# A minibinder against a dioxygenase beta subunit

The starting design is a 63-residue minibinder that lays two helices against the beta subunit of an aromatic-ring-hydroxylating dioxygenase from Bacillaceae. Every structure and change in binding described here comes from computer prediction rather than experiment.

Target sequence: MLREVENFIYHEANLMDEGKYEEWGELFTEDSTYWIPSWMTESKTISNPTNELSLIYWNKNNINEYVQRLNSGDAHVMIPSPRTTRYITNILIEPLNETEFIVKSNWFLHDFRLQYNEGVQQFFGGKMEHRVVRENGEFKISHKEVIVINDNINRGHLMII

Starting design: RLEFTRRQFRNHLNFYNFFYDDAQSGGGDPEDYEIALRLFQQYARQLQLALREFRRLRREEEQ

In silico complex, binder last:
């Protein structure tokens, strides 16, 4: 079970690296949230996404809408798709019950985008927390929280980690 | 505190610009355009809120 939960985290990262965004969006439950808090101080991010600004605070509908834009042939800002690799490490799994798991991890993202035949490399890293649930024999995400350590987001759309 | 709020304003400005460019790409199905427009409007509002917070903190430090 814990190995399967770990493999699910790797599966999510691979979907995003392979540009399979519809499949990524389908991992989220109907009541899910995807949260990237903003930093408030040198050492603290916001704690209340309903009263304080986040970089990302999406429900399932927002996730679906963004996925639809990623797959649109008309969204010039999404073309060409970036070349990415995601490294997920330090996975710690805490079972809450037979069907729910809190998964904490570290992540690192290498992002390469072609611009005017040159290319721009970006590197981001941080921490994640997933609430993973098992529904009808499948793993799903009911909450994804992403902390970006180097939150200097230049010309970026660091939306999907 | 003010420096970190300035950084968050810049991050929100970058998100605003991204969704502005997306909405301006045009073409396609009207439903897809409406989604692009909603995303832009969401981040336009986020940018306004970030600017308001920056201005509030700047006034507090000047007092």
């Amino acid at each position: 079970m814990l190995r399967e939960v770990e493999n699910f985290i790797y599966h999510e990262a691979n979907l995003m690296d392979e540009g399979k965004y519809e499949e990524w969006g389908e991992l989220f439950t109907e009541d899910s949230t995807y949260w990237i808090p903003s930093w408030m101080t040198e050492s603290k991010t916001i704690s209340n996404p309903t009263n304080e600004l986040s970089l990302i605070y999406w429900n399932k509908n927002n996730i679906n809408e963004y996925v639809q834009r990623l797959n649109s042939g008309d969204a010039h800002v999404m073309i060409p798709s970036p070349r990415t690799t995601r490294y997920i490490t330090n996975i710690l799994i805490e079972p809450l019950n037979e069907t729910e798991f809190i998964v904490k991890s570290n992540w690192f993202l290498h992002d390469f985008r072609l611009q005017y035949n040159e290319g721009v490399q970006q590197f981001f890293g941080g921490k994640m927390e997933h609430r993973v649930v098992r529904e009808n024999g499948e793993f799903k995400i009911s909450h994804k929280e992403v902390i970006v350590i180097n939150d200097n987001i230049n010309r970026g759309h660091l939306m999907i980690i | 505190r003010l420096e970190f709020t300035r950084r968050q304003f810049r991050n929100h400005l970058n998100f605003y610009n991204f969704f502005y460019d997306d909405a301006q790409s045009g073409g396609g199905d009207p439903e897809d355009y409406e989604i692009a427009l909603r995303l832009f409007q969401q981040y336009a509002r986020q940018l306004q809120l970030a600017l308001r917070e920056f201005r509030r903190l700047r006034r507090e430090e000047e007092q």

The binder's first helix sets Phe15, Phe18 and Phe19 against a largely hydrophobic target surface that includes Leu55, Tyr66, Val77 and Met159. Its Asn11 and Asn14 hydrogen-bond to the backbone of target Ile153, and its Asp22 forms a salt bridge with target Arg69. The second helix runs past the target's Glu65, Gln68 and Arg69 toward Trp58 and Leu53. Each candidate makes replacements in the binder and is compared with the baseline, the best design so far.

Candidate 1. The variant with phenylalanine 19 to tryptophan and aspartate 22 to tyrosine shows greatly reduced predicted binding. In the baseline, Phe19 rests against target Tyr66 and Met159 while Asp22 pairs with target Arg69. The variant cannot be placed reliably on the target. Added bulk or the missing charge could be responsible.

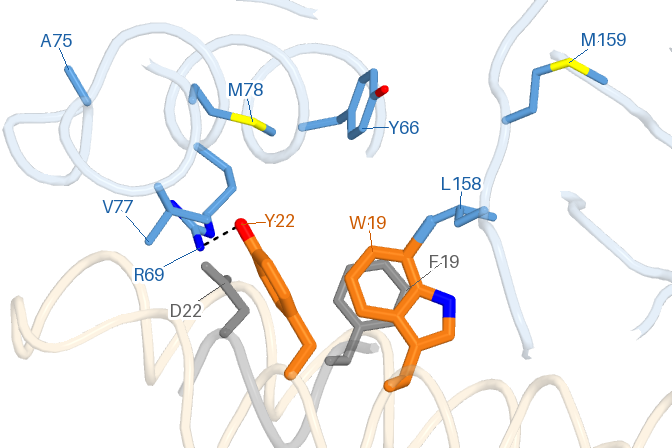
Phenylalanine 19 to tryptophan and aspartate 22 to tyrosine near target Tyr66, Arg69 and Met159, with old side chains gray, new ones orange and target residues blue. These views use one predicted model apiece and draw its polar contacts as dashes; the text counts only contacts that most of the models share.

Candidate 2. Against the baseline, serine 25 to arginine likely ties on binding. The serine touches target His76, whereas the arginine hydrogen-bonds to the backbone of target Asp74 and meets Ile79. Nearby binder residues both gain and lose contacts, so the changes may cancel. The baseline stays.

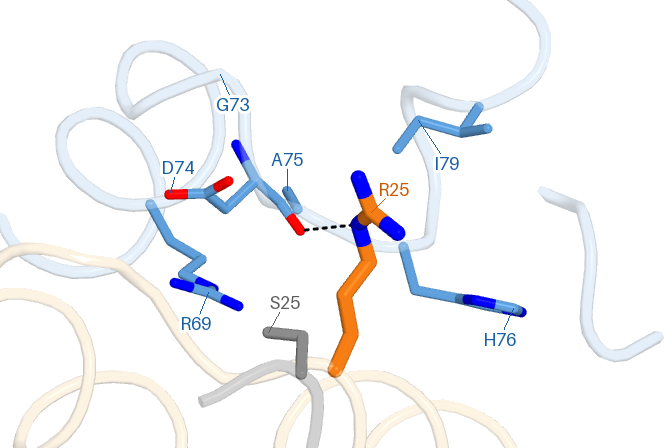
Serine 25 to arginine near target Asp74, His76 and Ile79.

Candidate 3. With alanine 36 to valine, affinity will probably decrease. The alanine's methyl group lies against target Arg69, and the variant has no dependable bound arrangement. A branched side chain may not fit where this helix comes so close to the target.

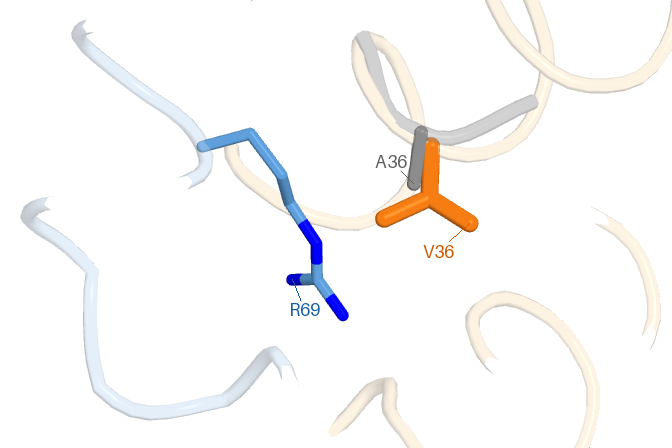
Alanine 36 to valine beside target Arg69.

Candidate 4. According to the structural model, phenylalanine 19 to isoleucine with leucine 49 to tyrosine decreases binding. One replacement removes the ring that meets target Tyr66 and Met159, and the other enlarges a residue touching target Leu53. The complex is too uncertain to show which matters.

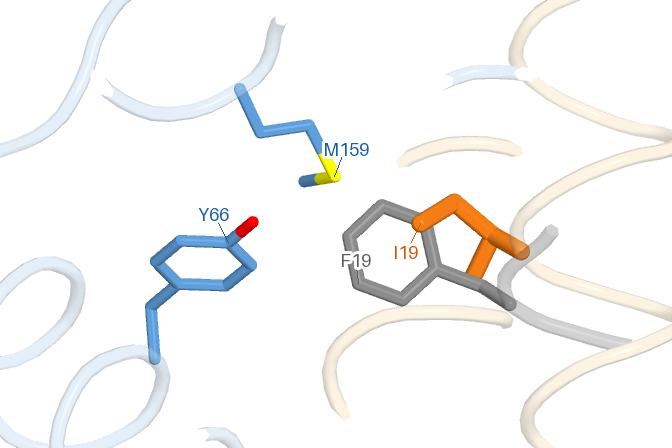
Phenylalanine 19 to isoleucine near target Tyr66 and Met159.

Candidate 5. The variant with phenylalanine 18 to asparagine and phenylalanine 19 to tyrosine shows much weaker predicted binding. The original rings together cover target Tyr66, Val77, Met78 and Met159. No trustworthy complex emerges, but both replacements bring polar groups to a greasy surface, where shedding their water could be costly.

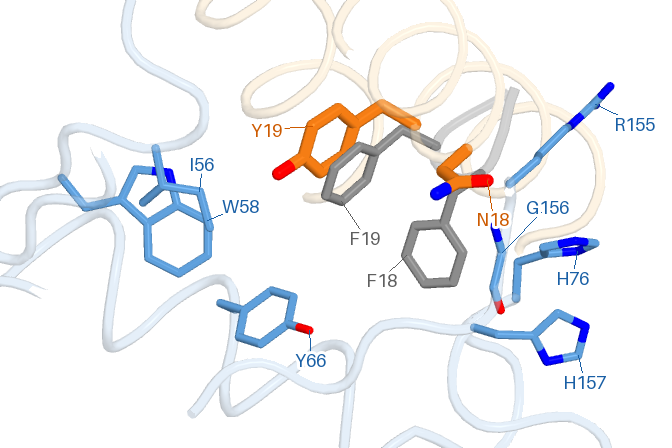
Phenylalanine 18 to asparagine and phenylalanine 19 to tyrosine near target Trp58, Tyr66 and His157.

Candidate 6. Against the baseline, tyrosine 43 to asparagine likely loses on binding. The tyrosine hydrogen-bonds to target Trp58 and the backbone of Leu55, while asparagine only grazes Leu55 and Ile56, probably because it is too short. Binder Phe19 gains contacts, but binder Asn11 loses its hydrogen bonds to the target backbone.

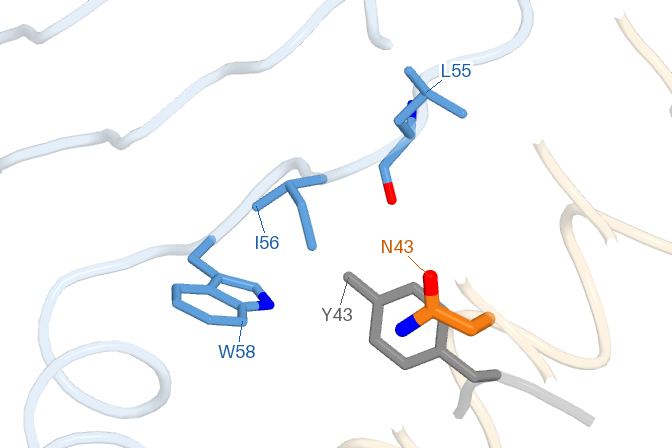
Tyrosine 43 to asparagine near target Leu55, Ile56 and Trp58.

Candidate 7. With phenylalanine 15 to valine, affinity will probably stay put. Valine trades the ring's contacts with target Leu55, Ile153 and Met159 for one with Leu158, and binder Tyr43 loses its bond to the Leu55 backbone. The contacts do not explain why this costs so little. The baseline keeps phenylalanine.

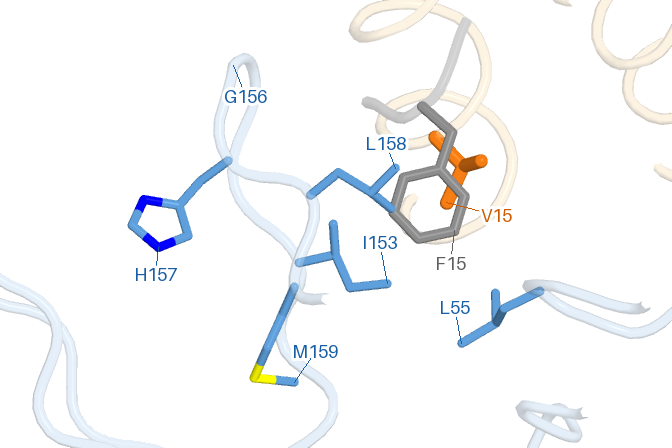
Phenylalanine 15 to valine near target Leu55, Ile153, Leu158 and Met159.

Candidate 8. According to the structural model, leucine 39 to glutamate sharply decreases binding. The leucine only brushes target Tyr66 and Arg69, yet without it the binder's placement becomes uncertain. A carboxylate here might be partly buried or repelled by target Glu65. A lightly touching residue can still be a sensitive one.

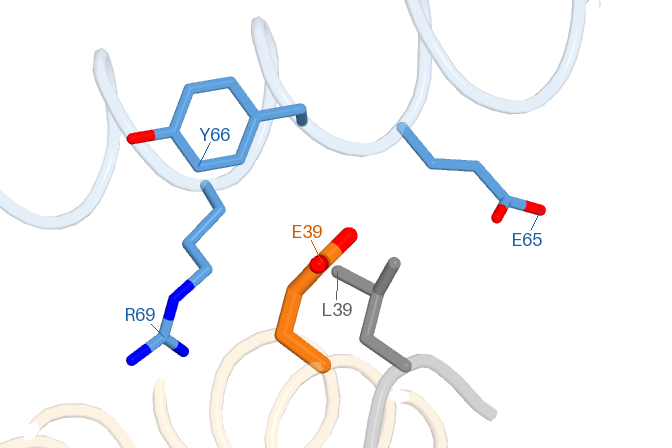
Leucine 39 to glutamate near target Glu65, Tyr66 and Arg69.

Candidate 9. The variant with aspartate 22 to glutamate and aspartate 32 to asparagine shows reduced predicted binding. Both aspartates engage target Arg69, Asp32 through a backbone hydrogen bond, and Asp32 also bonds to target Gln68. The replacements are conservative, lengthening one side chain and neutralizing the other, but leave no reliable complex from which to separate their effects.

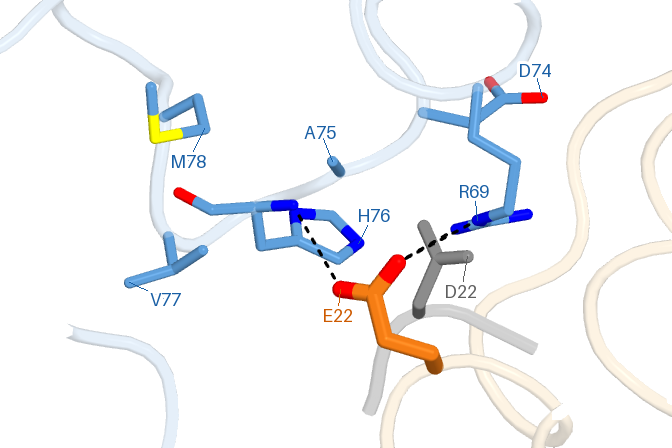
Aspartate 22 to glutamate near target Arg69 and Val77.

Candidate 10. Against the baseline, asparagine 11 to phenylalanine with aspartate 22 to valine likely loses on binding. The new side chains cannot reproduce Asn11's hydrogen bonds to the backbone of target Asp151 and Ile153, or Asp22's salt bridge with target Arg69. Either loss could explain why the model cannot settle on a complex.

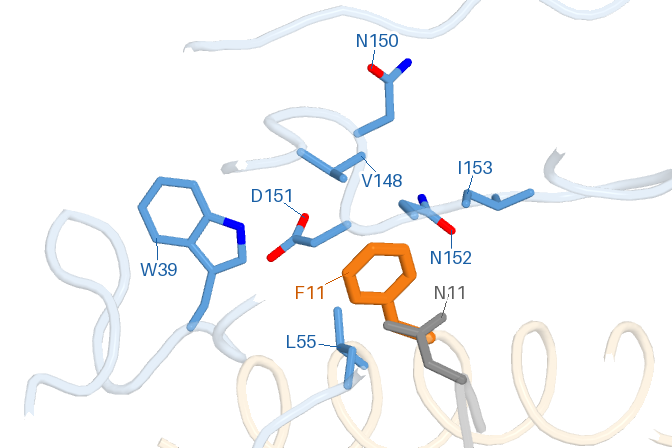
Asparagine 11 to phenylalanine near target Asp151 and Ile153.

Candidate 11. With alanine 36 to glutamate, affinity will probably fall steeply. An acid beside target Arg69 might seem attractive, but the alanine's close contact gives way to an unreliable placement. Together with the valine result, this suggests that space matters more here than charge pairing.

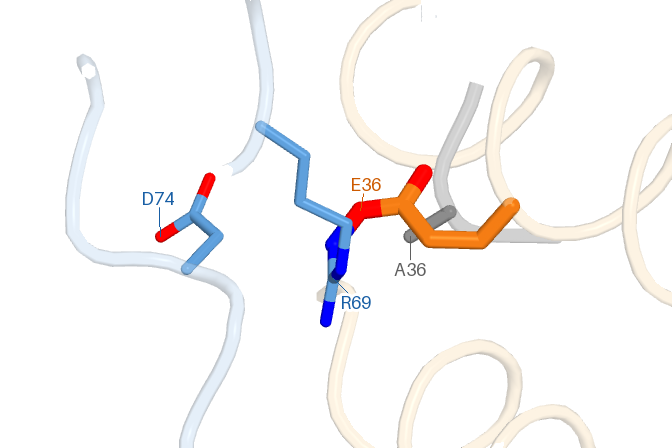
Alanine 36 to glutamate near target Arg69 and Asp74.

Candidate 12. According to the structural model, aspartate 32 to glutamine increases binding. The glutamine gives up the hydrogen bond to target Gln68, but bonds to Arg69 through its side chain and leans against Ser72. Its longer, neutral arm may reach these partners more comfortably. This becomes the baseline.

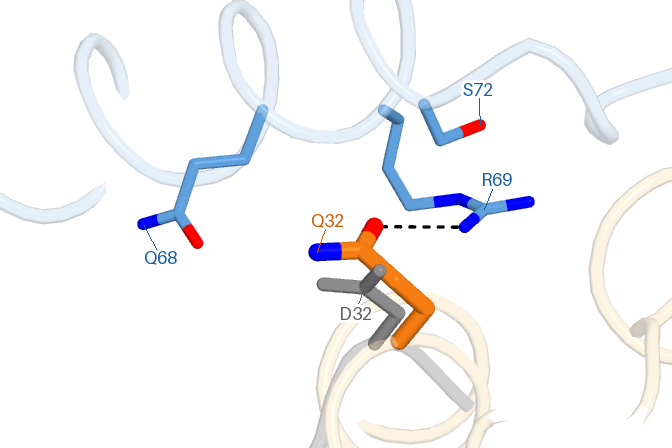
Aspartate 32 to glutamine near target Gln68, Arg69 and Ser72.

Candidate 13. The phenylalanine 18 to tyrosine variant shows essentially unchanged predicted binding. The ring stays against target Val77 and Met159, adds His157 and a hydrogen bond to Tyr66, and leaves Met78, Arg155 and Gly156. Binder Arg10 also bonds to target Asn152. Gains and losses seem to balance, and phenylalanine stays.

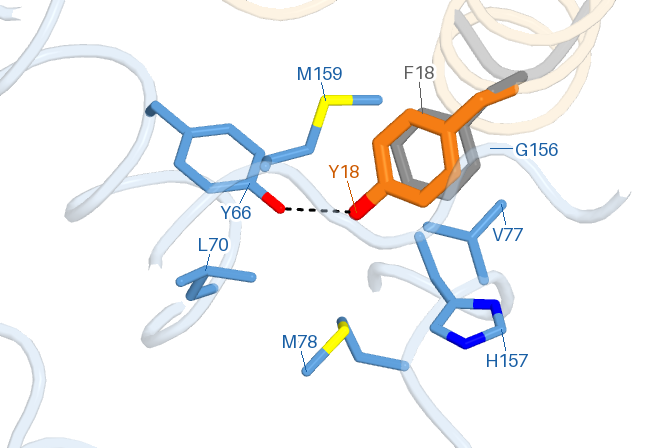
Phenylalanine 18 to tyrosine near target Tyr66, Val77, Met78 and Met159.

Candidate 14. Against the baseline, arginine 38 to methionine likely loses on binding. The arginine forms a salt bridge with target Glu65, which the methionine hardly reaches. Methionine is also long and flexible, so the missing positive charge is the most plausible cause.

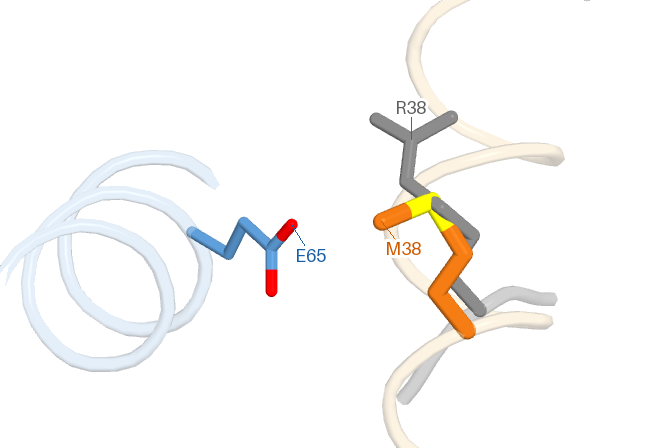
Arginine 38 to methionine beside target Glu65.

Candidate 15. With arginine 7 to lysine, affinity will probably stay about the same. Both side chains lie against target Asp151 and form a salt bridge with it, suggesting that either positive group serves. The baseline keeps arginine.

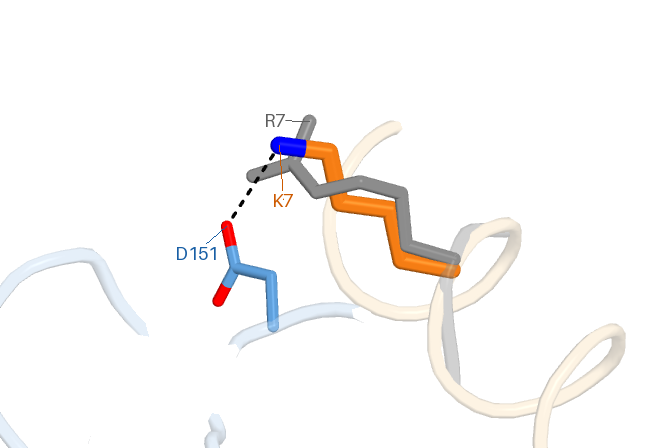
Arginine 7 to lysine beside target Asp151.

Candidate 16. According to the structural model, aspartate 22 to glutamine with glycine 27 to histidine decreases binding. The salt bridge to target Arg69 becomes a hydrogen bond, and the touch on target Val77 disappears. In the binder's loop, the glycine skims target Asp74, but histidine finds no lasting partner. Binder Phe18 and Gln46 also lose contacts. Lost charge or altered loop shape could be responsible.

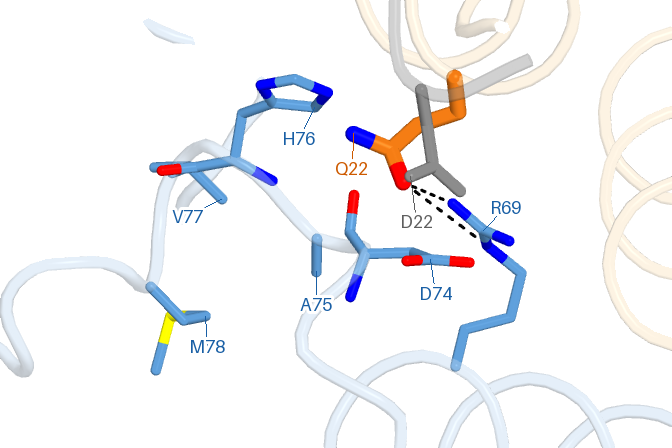
Aspartate 22 to glutamine near target Arg69 and Val77.

Candidate 17. The glutamine 32 to leucine variant shows reduced predicted binding. Leucine touches target Ser72 and Asp74 but cannot hydrogen-bond to Arg69, and binder Gln46 loses its bond to the backbone of target Ser54. Glutamine's advantage therefore seems to involve its polar tip as well as its reach.

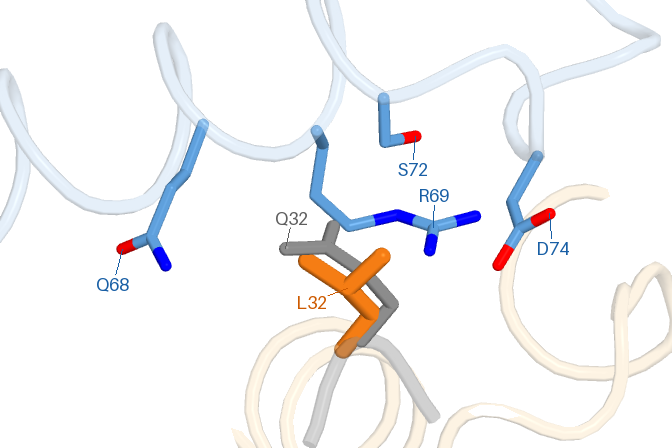
Glutamine 32 to leucine near target Arg69, Ser72 and Asp74.

Candidate 18. Against the baseline, glycine 26 to alanine likely wins on binding. The glycine has no consistent target contact, the alanine just grazes target Arg69 and Asp74, and binder Arg10 now meets target Asn152. These small changes hardly explain the gain, but alanine favors helices and may steady the end of the first one. This becomes the baseline.

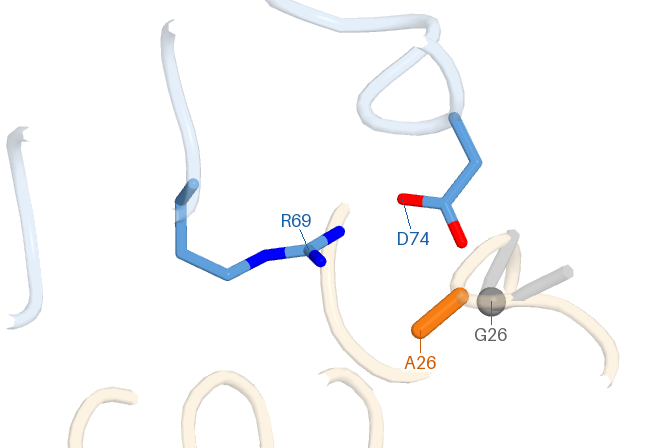
Glycine 26 to alanine near target Arg69 and Asp74.

Candidate 19. With glutamine 42 to isoleucine and tyrosine 43 to glutamine, affinity will probably increase. Position 42 remains only lightly in touch with target Trp58 and Asn62. Gln43 drops the hydrogen bond to Trp58 but, unlike the shorter asparagine, keeps the one to the backbone of target Leu55. Binder Leu39 now rests on target Glu65 and Tyr66, and binder Ala50 takes over from Leu49 against target Leu53. The helix may seat better, though neither replacement can be credited alone. Both are kept.

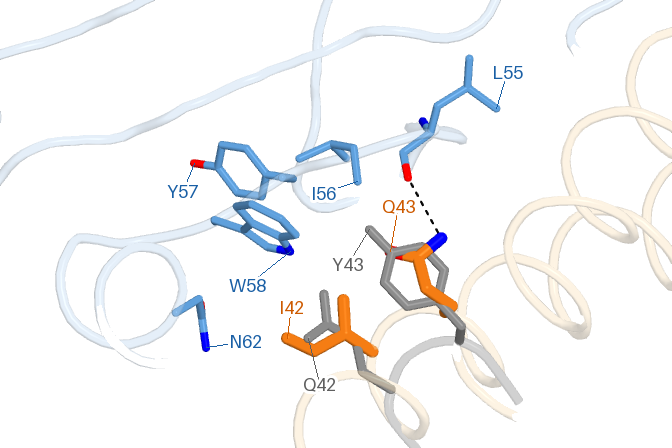
Glutamine 42 to isoleucine and tyrosine 43 to glutamine near target Leu55, Trp58 and Asn62.

The best design overall is candidate 19, which carries glycine 26 to alanine, aspartate 32 to glutamine, glutamine 42 to isoleucine and tyrosine 43 to glutamine. It has a confidently modelled interface and is predicted to bind far better than the starting design.

Final design: RLEFTRRQFRNHLNFYNFFYDDAQSAGGDPEQYEIALRLFQIQARQLQLALREFRRLRREEEQ

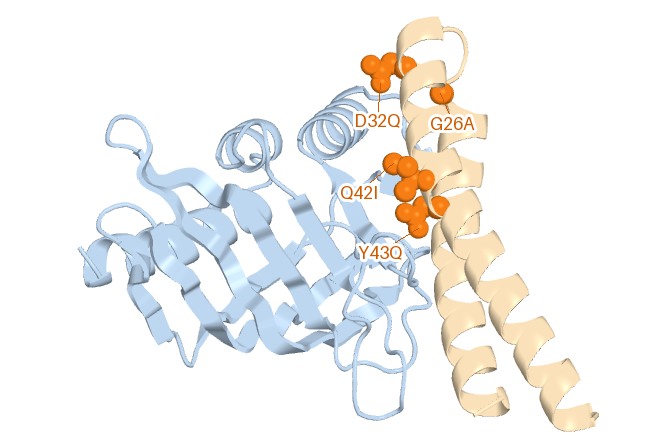
The whole final complex, with the target pale blue, the binder pale orange and side chains that differ from the start as orange spheres.

The predictions favor a hydrophobic center on the binder's first helix, with positions 15, 18 and 19 covering the target surface around Leu55, Tyr66, Val77 and Met159. Position 15 tolerates valine and position 18 tolerates tyrosine. Phe19 is safest left alone, although it is only ever replaced alongside another residue. On the second helix, leucine suits position 39, small alanine suits position 36, and isoleucine at 42 is favored together with glutamine at 43. Alanine is preferred to glycine at 26.

Around that center, the predictions favor well-placed polar groups: a positive charge at binder position 7 for target Asp151, arginine at 38 for target Glu65, glutamine at 32 for target Arg69, and a side chain at 43 long enough to bond to the backbone of target Leu55. Binder Asp22, paired with Arg69, and Asn11, bonded to the target backbone, also look worth keeping, though that evidence comes from paired replacements. The changes to avoid are extra bulk at 36, an acid at 39, a short amide at 43, and nonpolar side chains in place of Gln32 or Arg38.